How do you grip a surface that is oily and charged at once? Our target, a thioredoxin family protein from Lactiplantibacillus plantarum, presents aromatic and aliphatic side chains right beside acidic and basic ones. A binder has to cover the greasy parts without stranding polar groups away from water. All the structures and binding effects we will discuss are computed predictions, not measurements.

Here is the target: MRQRLSKKTPAVLLFYQLGCRDCRQIAPQVLRSEFKNYFSQTLQIVNINTQKAENRRYLTQFKVTQTPTLIRYDHGQVTRYQGTNLTKIKHLLTEN

And here is our starting nanobody: EVQLVESGGGLVQPGGSLTLSCAASGFTFSTYFMAWYRQAPGKKRELVAFIGEDGSGSYMDSVKGRFTISRDNAKNSVYLQMNSLRAEDTAVYYCAAAQFFDDNRSWGQGTLVTVSS

The two are predicted to dock like this:
């Protein structure tokens, strides 16, 4: 992970797979947010490749069964979404 | 080794135009997203525009309608056409590259654009 986590900044865990059509469908919106936030630290996005063995425990811990799945942590509020609806994706990637 | 080399910066009058170029090497250019960032004196580096591997471009509101990002995969190059330049466009412009879901960014050295009377 290149970006450092901050306790005051909202965080989004993005569970994805390489070769996943649905993941590719949302990828431009996610990458736009990552490019926009790279220096501003207004949102942290943590990309979790579900195909890697070291990440298997996160699938169990967060009960992720499909990709893409986004889980947003924002001042104690937890919101999750699995799917490709870009309006819902954009909402979860909202900066504070 | 990834290399990005920007060129085309210079001094230009308000209302003028410049084309920035970024030559890339050391990676499979056609599979990467490319972006232009800029950093004005005393400010944080900020996104200007990006272009996906499919050639689709996106722009920050401050440059929309004035700047055009494009890429030429045969030449491993990305471009930023800047029209109707304003004093607030004065900055060092940086080329950046990343793949989907990649936490890494590759950066060039920057090219200075000065918009002044």
């Amino acid at each position: 992970m290149r970006q450092r986590l901050s306790k005051k900044t909202p965080a989004v865990l993005l569970f994805y797979q390489l070769g996943c059509r649905d993941c590719r469908q949302i990828a431009p919106q996610v990458l736009r947010s990552e490019f926009k936030n790279y220096f501003s630290q207004t949102l942290q996005i943590v990309n979790i490749n579900t195909q890697k063995a070291e990440n298997r425990r996160y699938l169990t811990q967060f009960k992720v069964t499909q990709t893409p799945t986004l889980i947003r942590y924002d001042h104690g509020q937890v919101t999750r979404y699995q799917g490709t609806n870009l309006t819902k994706i954009k909402h979860l990637l909202t900066e504070n | 080794e990834v290399q990005l080399v920007e060129s085309g910066g210079g001094l230009v009058q308000p209302g003028g135009s410049l084309t920035l170029s970024c030559a890339a090497s050391g990676f499979t250019f056609s599979t990467y997203f490319m972006a232009w960032y800029r950093q004005a004196p005393g400010k944080k580096r900020e996104l200007v525009a990006f272009i996906g591997e499919d050639g689709s471009g996106s722009y920050m509101d401050s440059v929309k309608g004035r700047f055009t990002i494009s890429r030429d995969n045969a030449k491993n190059s990305v471009y930023l056409q800047m029209n109707s330049l304003r004093a607030e466009d004065t900055a060092v412009y940086y080329c950046a590259a990343a793949q989907f879901f990649d936490d890494n960014r590759s950066w060039g050295q920057g090219t200075l654009v000065t918009v002044s009377s």

Residues are numbered sequentially along each chain, not by an antibody scheme, and mutations are always in the binder.

## Variant 1: F50N+F101N

As a result of F50N+F101N, predicted affinity falls, so we keep the starting design. In CDR2, Phe50 lies against the target's Arg32 and Phe35, while asparagine reaches only Phe35. In CDR3, Phe101 nestles among the target's Leu14, Tyr16, Cys23, Ala27 and Asn47, while asparagine keeps only Tyr16. Small amides probably cover these surfaces poorly, though we cannot divide the blame between them.

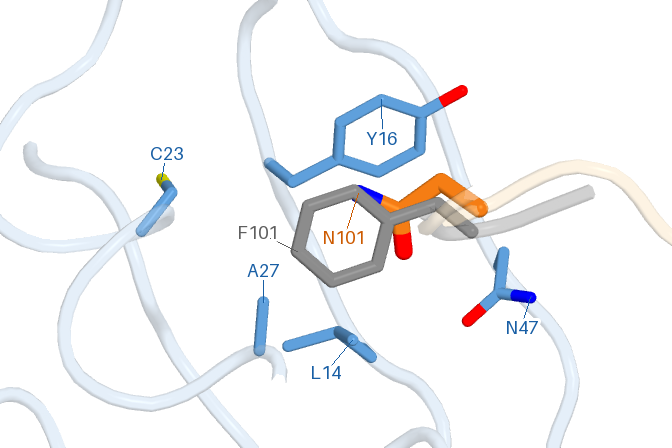
F101N near Leu14, Tyr16, Cys23, Ala27 and Asn47, with the old side chain gray, the new one orange and these target residues blue. Throughout, dashed lines are the polar contacts of just the one model drawn; the text follows the consensus of the predictions, so the two can differ.

## Variant 2: N104R

Next comes N104R, and predicted binding holds. Neither asparagine nor arginine at this CDR3 position makes lasting contact with the target, so the added charge seems to find no partner. We leave it behind.

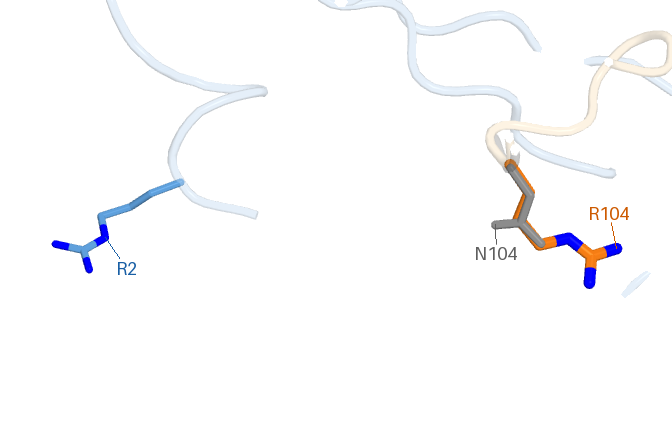
N104R, with the target's Arg2.

## Variant 3: Q99E+D103T+N104P

With Q99E+D103T+N104P in place, modelled engagement is worse than for the best design so far. Gln99 only grazes the target's Leu31, but Asp103 hydrogen-bonds to the target's Asn47, and none of the new CDR3 residues holds a steady contact. The lost bond may matter, or proline may constrain the loop awkwardly. We keep none of them.

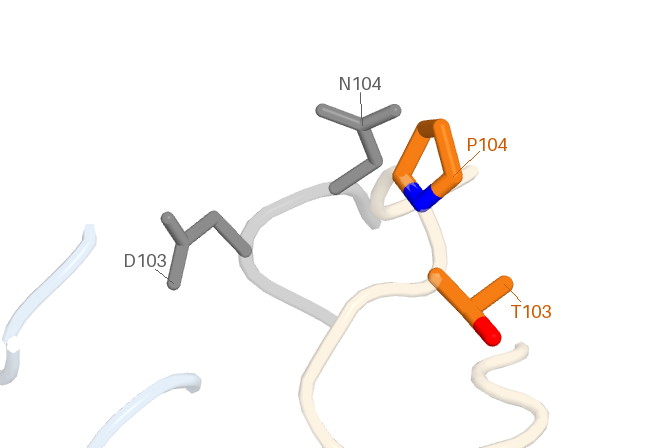
D103T and N104P, with the old binder laid onto the new pose.

## Variant 4: S58Y+F100L+F101T

The binder bearing S58Y+F100L+F101T is predicted to stick less well, so the starting design stands. Tyr58 in CDR2 picks up the target's Pro28, and Leu100 in CDR3 finds the target's Tyr16, Ala27, Val30 and Leu31. But Thr101 only brushes the patch that phenylalanine fills, the pose shifts, and Asp103 loses its bond to the target's Asn47. Removing the ring at 101 is again a suspect, though it is not tested alone here.

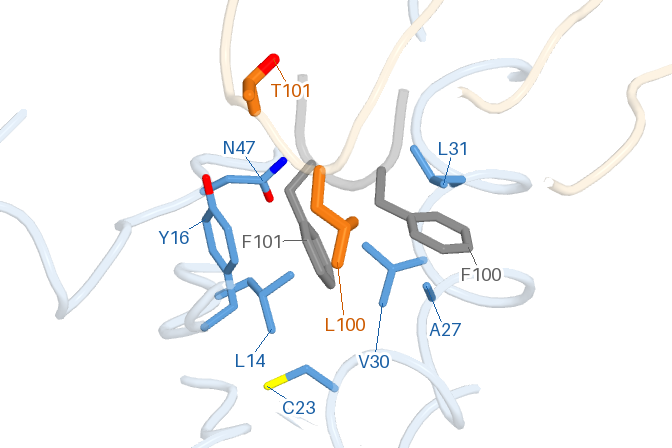
F100L and F101T among the target's Leu14, Tyr16, Cys23, Ala27, Val30, Leu31 and Asn47.

## Variant 5: Y59W+D103Q

If the binder takes on Y59W+D103Q, its predicted engagement is preserved. In CDR2, Trp59 gives up tyrosine's faint contact with the target's Arg32. Gln103 removes a negative charge near the target's Glu34 and hydrogen-bonds to the target backbone at Ile45 and Asn47. That looks attractive, and the contacts do not explain why no gain follows. Neither mutation is kept.

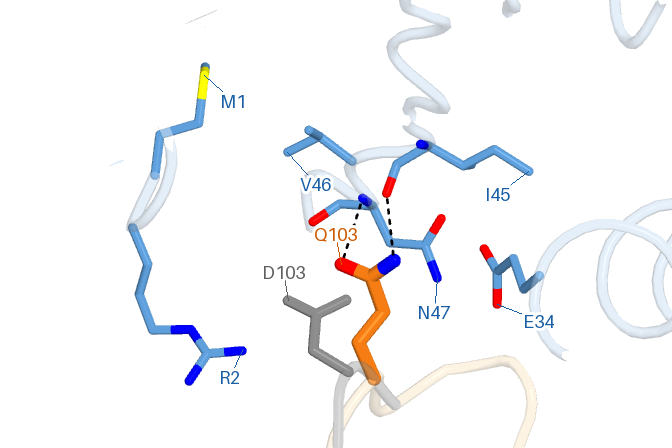
D103Q beside the target's Met1, Arg2, Glu34, Ile45, Val46 and Asn47.

## Variant 6: F50Y+F100E+D103N

As a result of F50Y+F100E+D103N, predicted affinity rises, and we carry all three forward. Tyr50 still rests on the target's Arg32 and Phe35. Glu100 touches only the target's Ala27, giving up Arg24 and Leu31, so a large ring appears dispensable there. Asn103 hydrogen-bonds to both the side chain and backbone of the target's Asn47, without aspartate's like charge beside the target's Glu34. Relieving that repulsion plausibly helps, but this variant alone cannot assign credit.

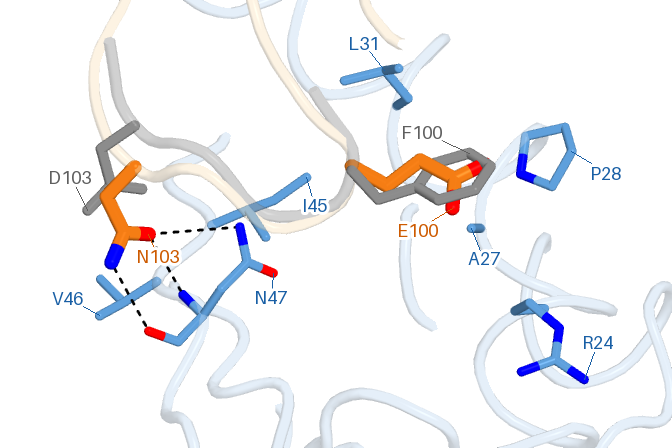
D103N and F100E, with target residues including Arg24, Ala27, Leu31 and Asn47.

## Variant 7: S58N+A98R

Now consider S58N+A98R: computed binding improves, and both join the best design so far. Asn58 merely skims the target's Arg32. In CDR3, Arg98 keeps alanine's contact with the target's Phe35 and adds a salt bridge to neighbouring Glu34. That charge pair is the likelier source of the gain, although the mutations arrive together. The gain comes despite Asn103 losing its bond to the side chain of the target's Asn47.

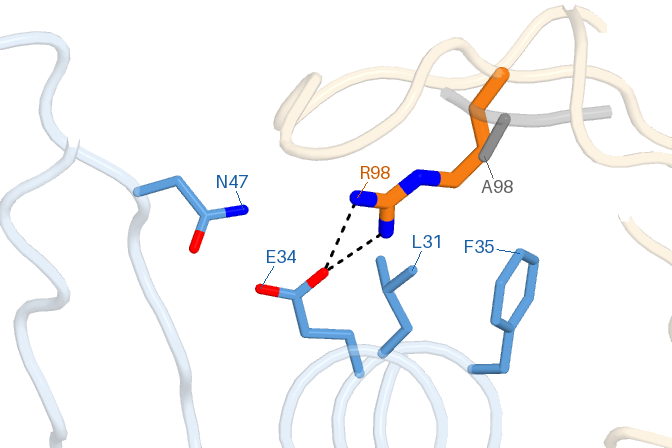
A98R with the target's Leu31, Glu34, Phe35 and Asn47.

## Variant 8: Y50W

With Y50W in place, predicted engagement is far worse, and tyrosine stays. Tryptophan touches the same target residues, Arg32 and Phe35, and the binder's Glu53 even gains a salt bridge to the target's Arg24. The contacts do not account for the drop; extra bulk or the missing hydroxyl might.

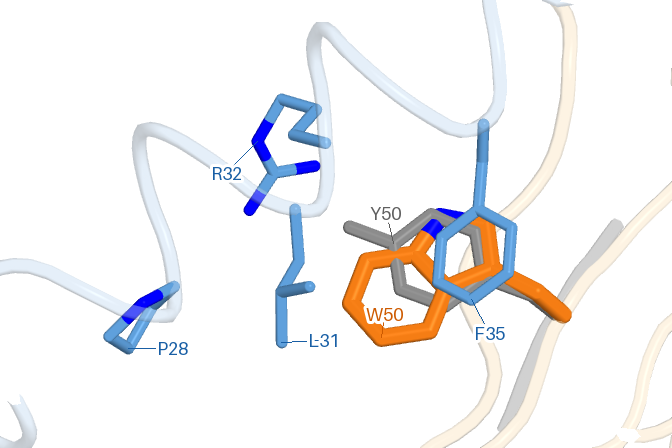
Y50W with the target's Pro28, Leu31, Arg32 and Phe35.

## Variant 9: F101K

The binder bearing F101K is expected to stick far less well, so we keep phenylalanine. Lysine leaves the patch around the target's Leu14, Tyr16 and Cys23 and lies against its Arg24. The pose shifts, and the binder's framework residues Tyr37 and Arg45 lose hold of the target's Phe39. Here position 101 changes alone, which suggests that its ring anchors the binder in a largely nonpolar spot ill suited to a charge.

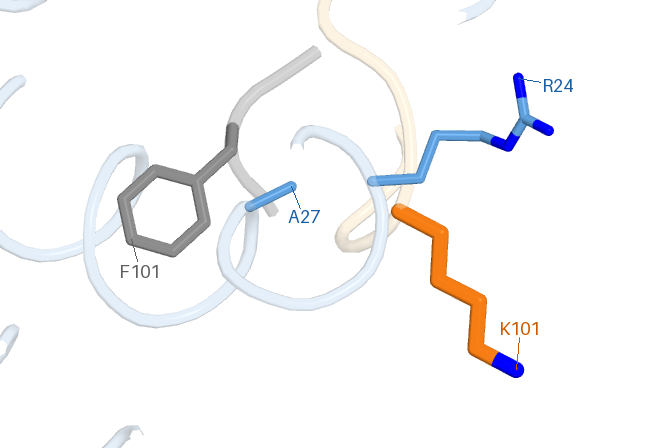
F101K near the target's Arg24 and Ala27, with the old binder laid onto the new pose.

## Variant 10: Y50F

If the binder takes on Y50F, its engagement is predicted to be severely impaired. We remove only a hydroxyl, and the ring still meets the target's Arg32 and Phe35, so packing offers no explanation. Still, this reversal argues that tyrosine itself matters in the present design, and we retain it.

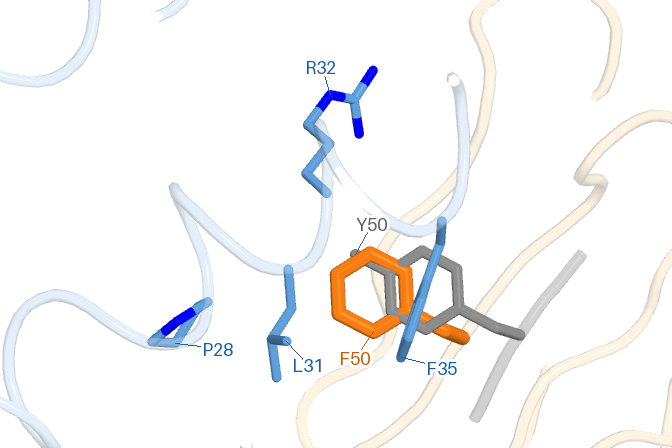
Y50F beside the target's Pro28, Leu31, Arg32 and Phe35.

## Variant 11: G57A

As a result of G57A, predicted affinity is neither gained nor lost, and glycine stays. Neither residue at this CDR2 position steadily touches the target. In this model, though, the binder's Tyr50 hydrogen-bonds to the backbone of the target's Arg32, a possible clue to what its hydroxyl offers.

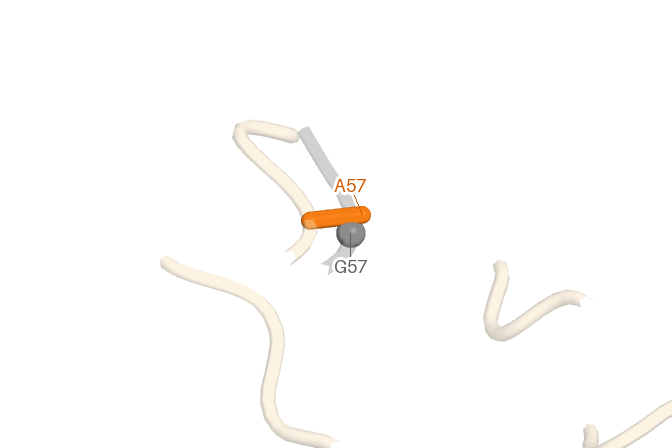
G57A, with no target residue close enough to be drawn.

## Variant 12: N103D+R105Y

We turn to N103D+R105Y, where modelled binding worsens and neither mutation is kept. Asp103 trades a hydrogen bond to the target backbone at Asn47 for a salt bridge with the target's Arg2. In CDR3, Tyr105 gives up arginine's bond to the target backbone at Glu34, and lies against the target's Phe35 as well as Tyr38. Either trade could be responsible.

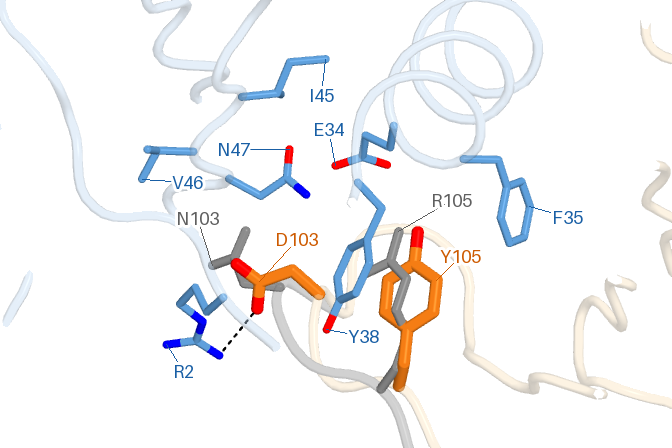
R105Y and N103D, with target residues including Arg2, Glu34, Phe35, Tyr38 and Asn47.

## Variant 13: Y50W+E100V+R105V

With Y50W+E100V+R105V in place, computed engagement is far worse, and we discard the set. Trp50 adds contact with the target's Leu31, and Val100 stays on its Ala27. Val105 keeps the target's Tyr38 but loses the bond to the Glu34 backbone. Y50W is very costly alone and may suffice to explain this, so we learn little about the valines.

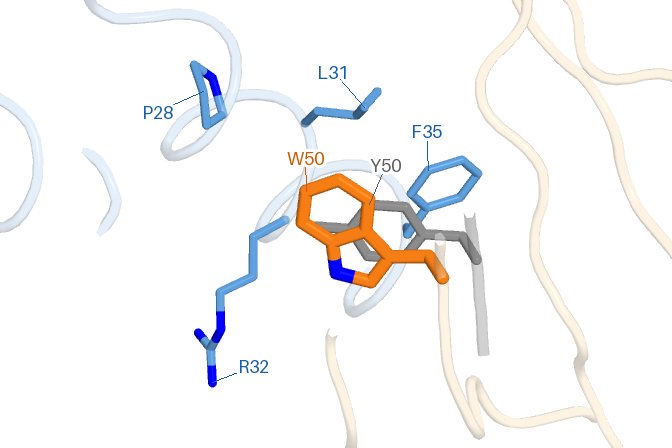
Y50W among the target's Pro28, Leu31, Arg32 and Phe35.

## Variant 14: R98W

The binder bearing R98W is predicted to stick far less well than the best design so far. Tryptophan covers the target's Leu31 and Phe35 but cannot form the salt bridge with Glu34. Nonpolar bulk seems a poor substitute for that charge pair, so Arg98 stays.

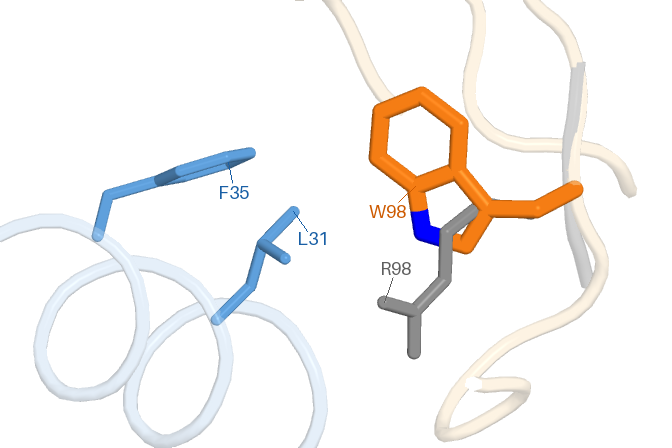
R98W near the target's Leu31 and Phe35, with the old binder laid onto the new pose.

## Variant 15: N103D

If the binder takes on N103D alone, its engagement is expected to be greatly impaired. Aspartate bonds to the side chain of the target's Asn47 instead of its backbone, and puts a negative charge back near the target's Glu34. The shape hardly changes, so charge is the probable cause, and we keep asparagine. The milder loss in variant 12 suggests that Tyr105 partly compensates there.

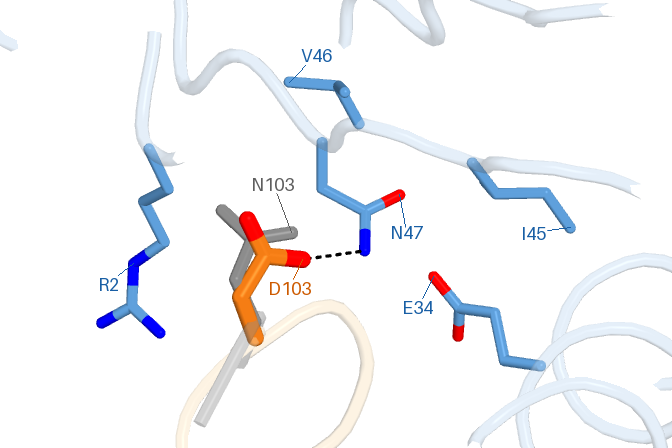
N103D with the target's Arg2, Glu34, Ile45, Val46 and Asn47.

## Variant 16: F33Y

As a result of F33Y, predicted affinity stays about level. Either ring at this CDR1 position rests on the target's Leu31 and Phe35, and the added hydroxyl finds no hydrogen-bond partner on the target. We stay with phenylalanine.

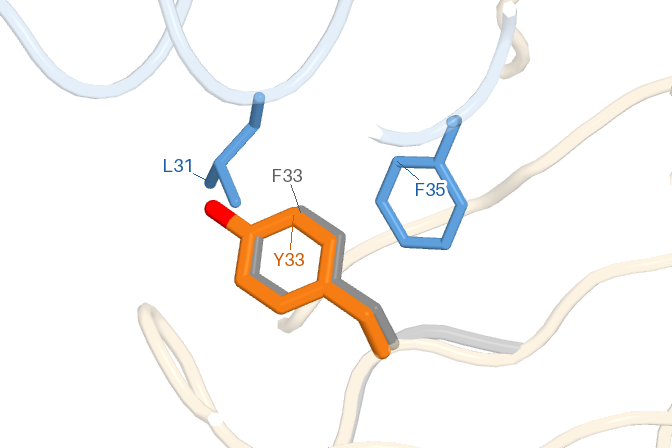
F33Y with the target's Leu31 and Phe35.

## Variant 17: R105F

Now we look at R105F: predicted binding improves, and we keep it. Arginine touches the target's Tyr38 and bonds to the target backbone at Glu34. Phenylalanine instead settles against both Phe35 and Tyr38 of the target, while its own backbone hydrogen-bonds to Tyr38. Joining this aromatic cluster plausibly drives the gain. Nearby, a backbone bond to the target's Asn47 passes from the binder's Phe101 to its Asp102.

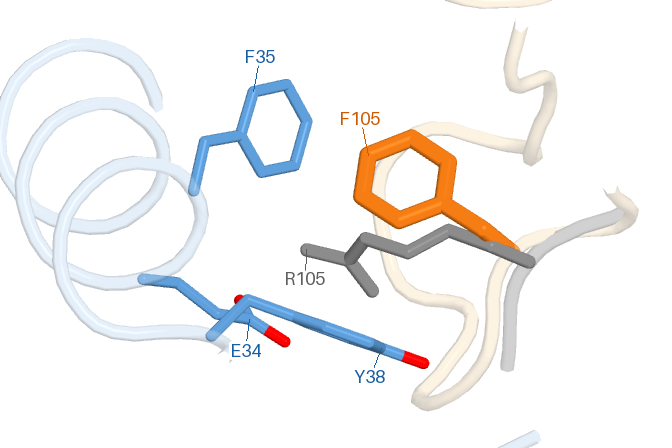
R105F with the target's Glu34, Phe35 and Tyr38.

Our overall best design carries F50Y+S58N+A98R+F100E+D103N+R105F. It is predicted to bind far better than the start, and its interface is modelled with confidence.

Here is its sequence: EVQLVESGGGLVQPGGSLTLSCAASGFTFSTYFMAWYRQAPGKKRELVAYIGEDGSGNYMDSVKGRFTISRDNAKNSVYLQMNSLRAEDTAVYYCAARQEFDNNFSWGQGTLVTVSS

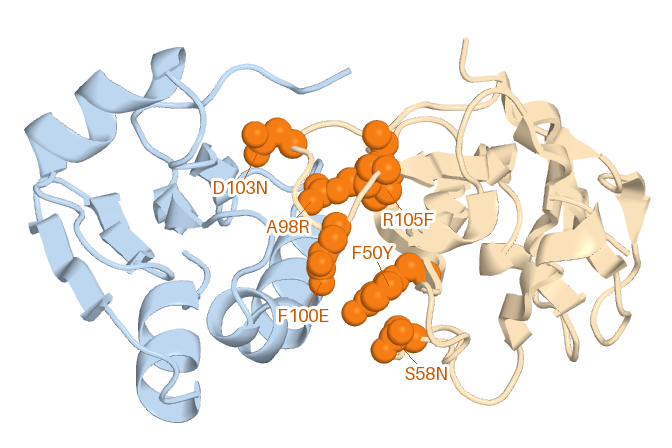
The final complex, with the target pale blue, the binder pale orange and the side chains that differ from the start as orange spheres.

So what does this target want? The predictions favor broad nonpolar cover for its Leu31, Phe35, Tyr38 and Phe39, supplied by the binder's Phe33, Tyr37, Leu47, Phe105 and Trp107. They favor phenylalanine at binder position 101, against the target's Leu14 and Tyr16, and specifically tyrosine at 50, against its Arg32 and Phe35. Around the target's Glu34, they favor arginine at binder position 98 to pair with the charge, and a neutral amide at 103 to bond with the target's Asn47.

Binder positions 57 and 104 tolerate the single changes tried, while the separate contributions of Asn58 and Glu100 remain unknown. What the predictions disfavor is a small polar residue or lysine at 101, aspartate at 103, tryptophan at 98, and exchanging Tyr50 for tryptophan or phenylalanine.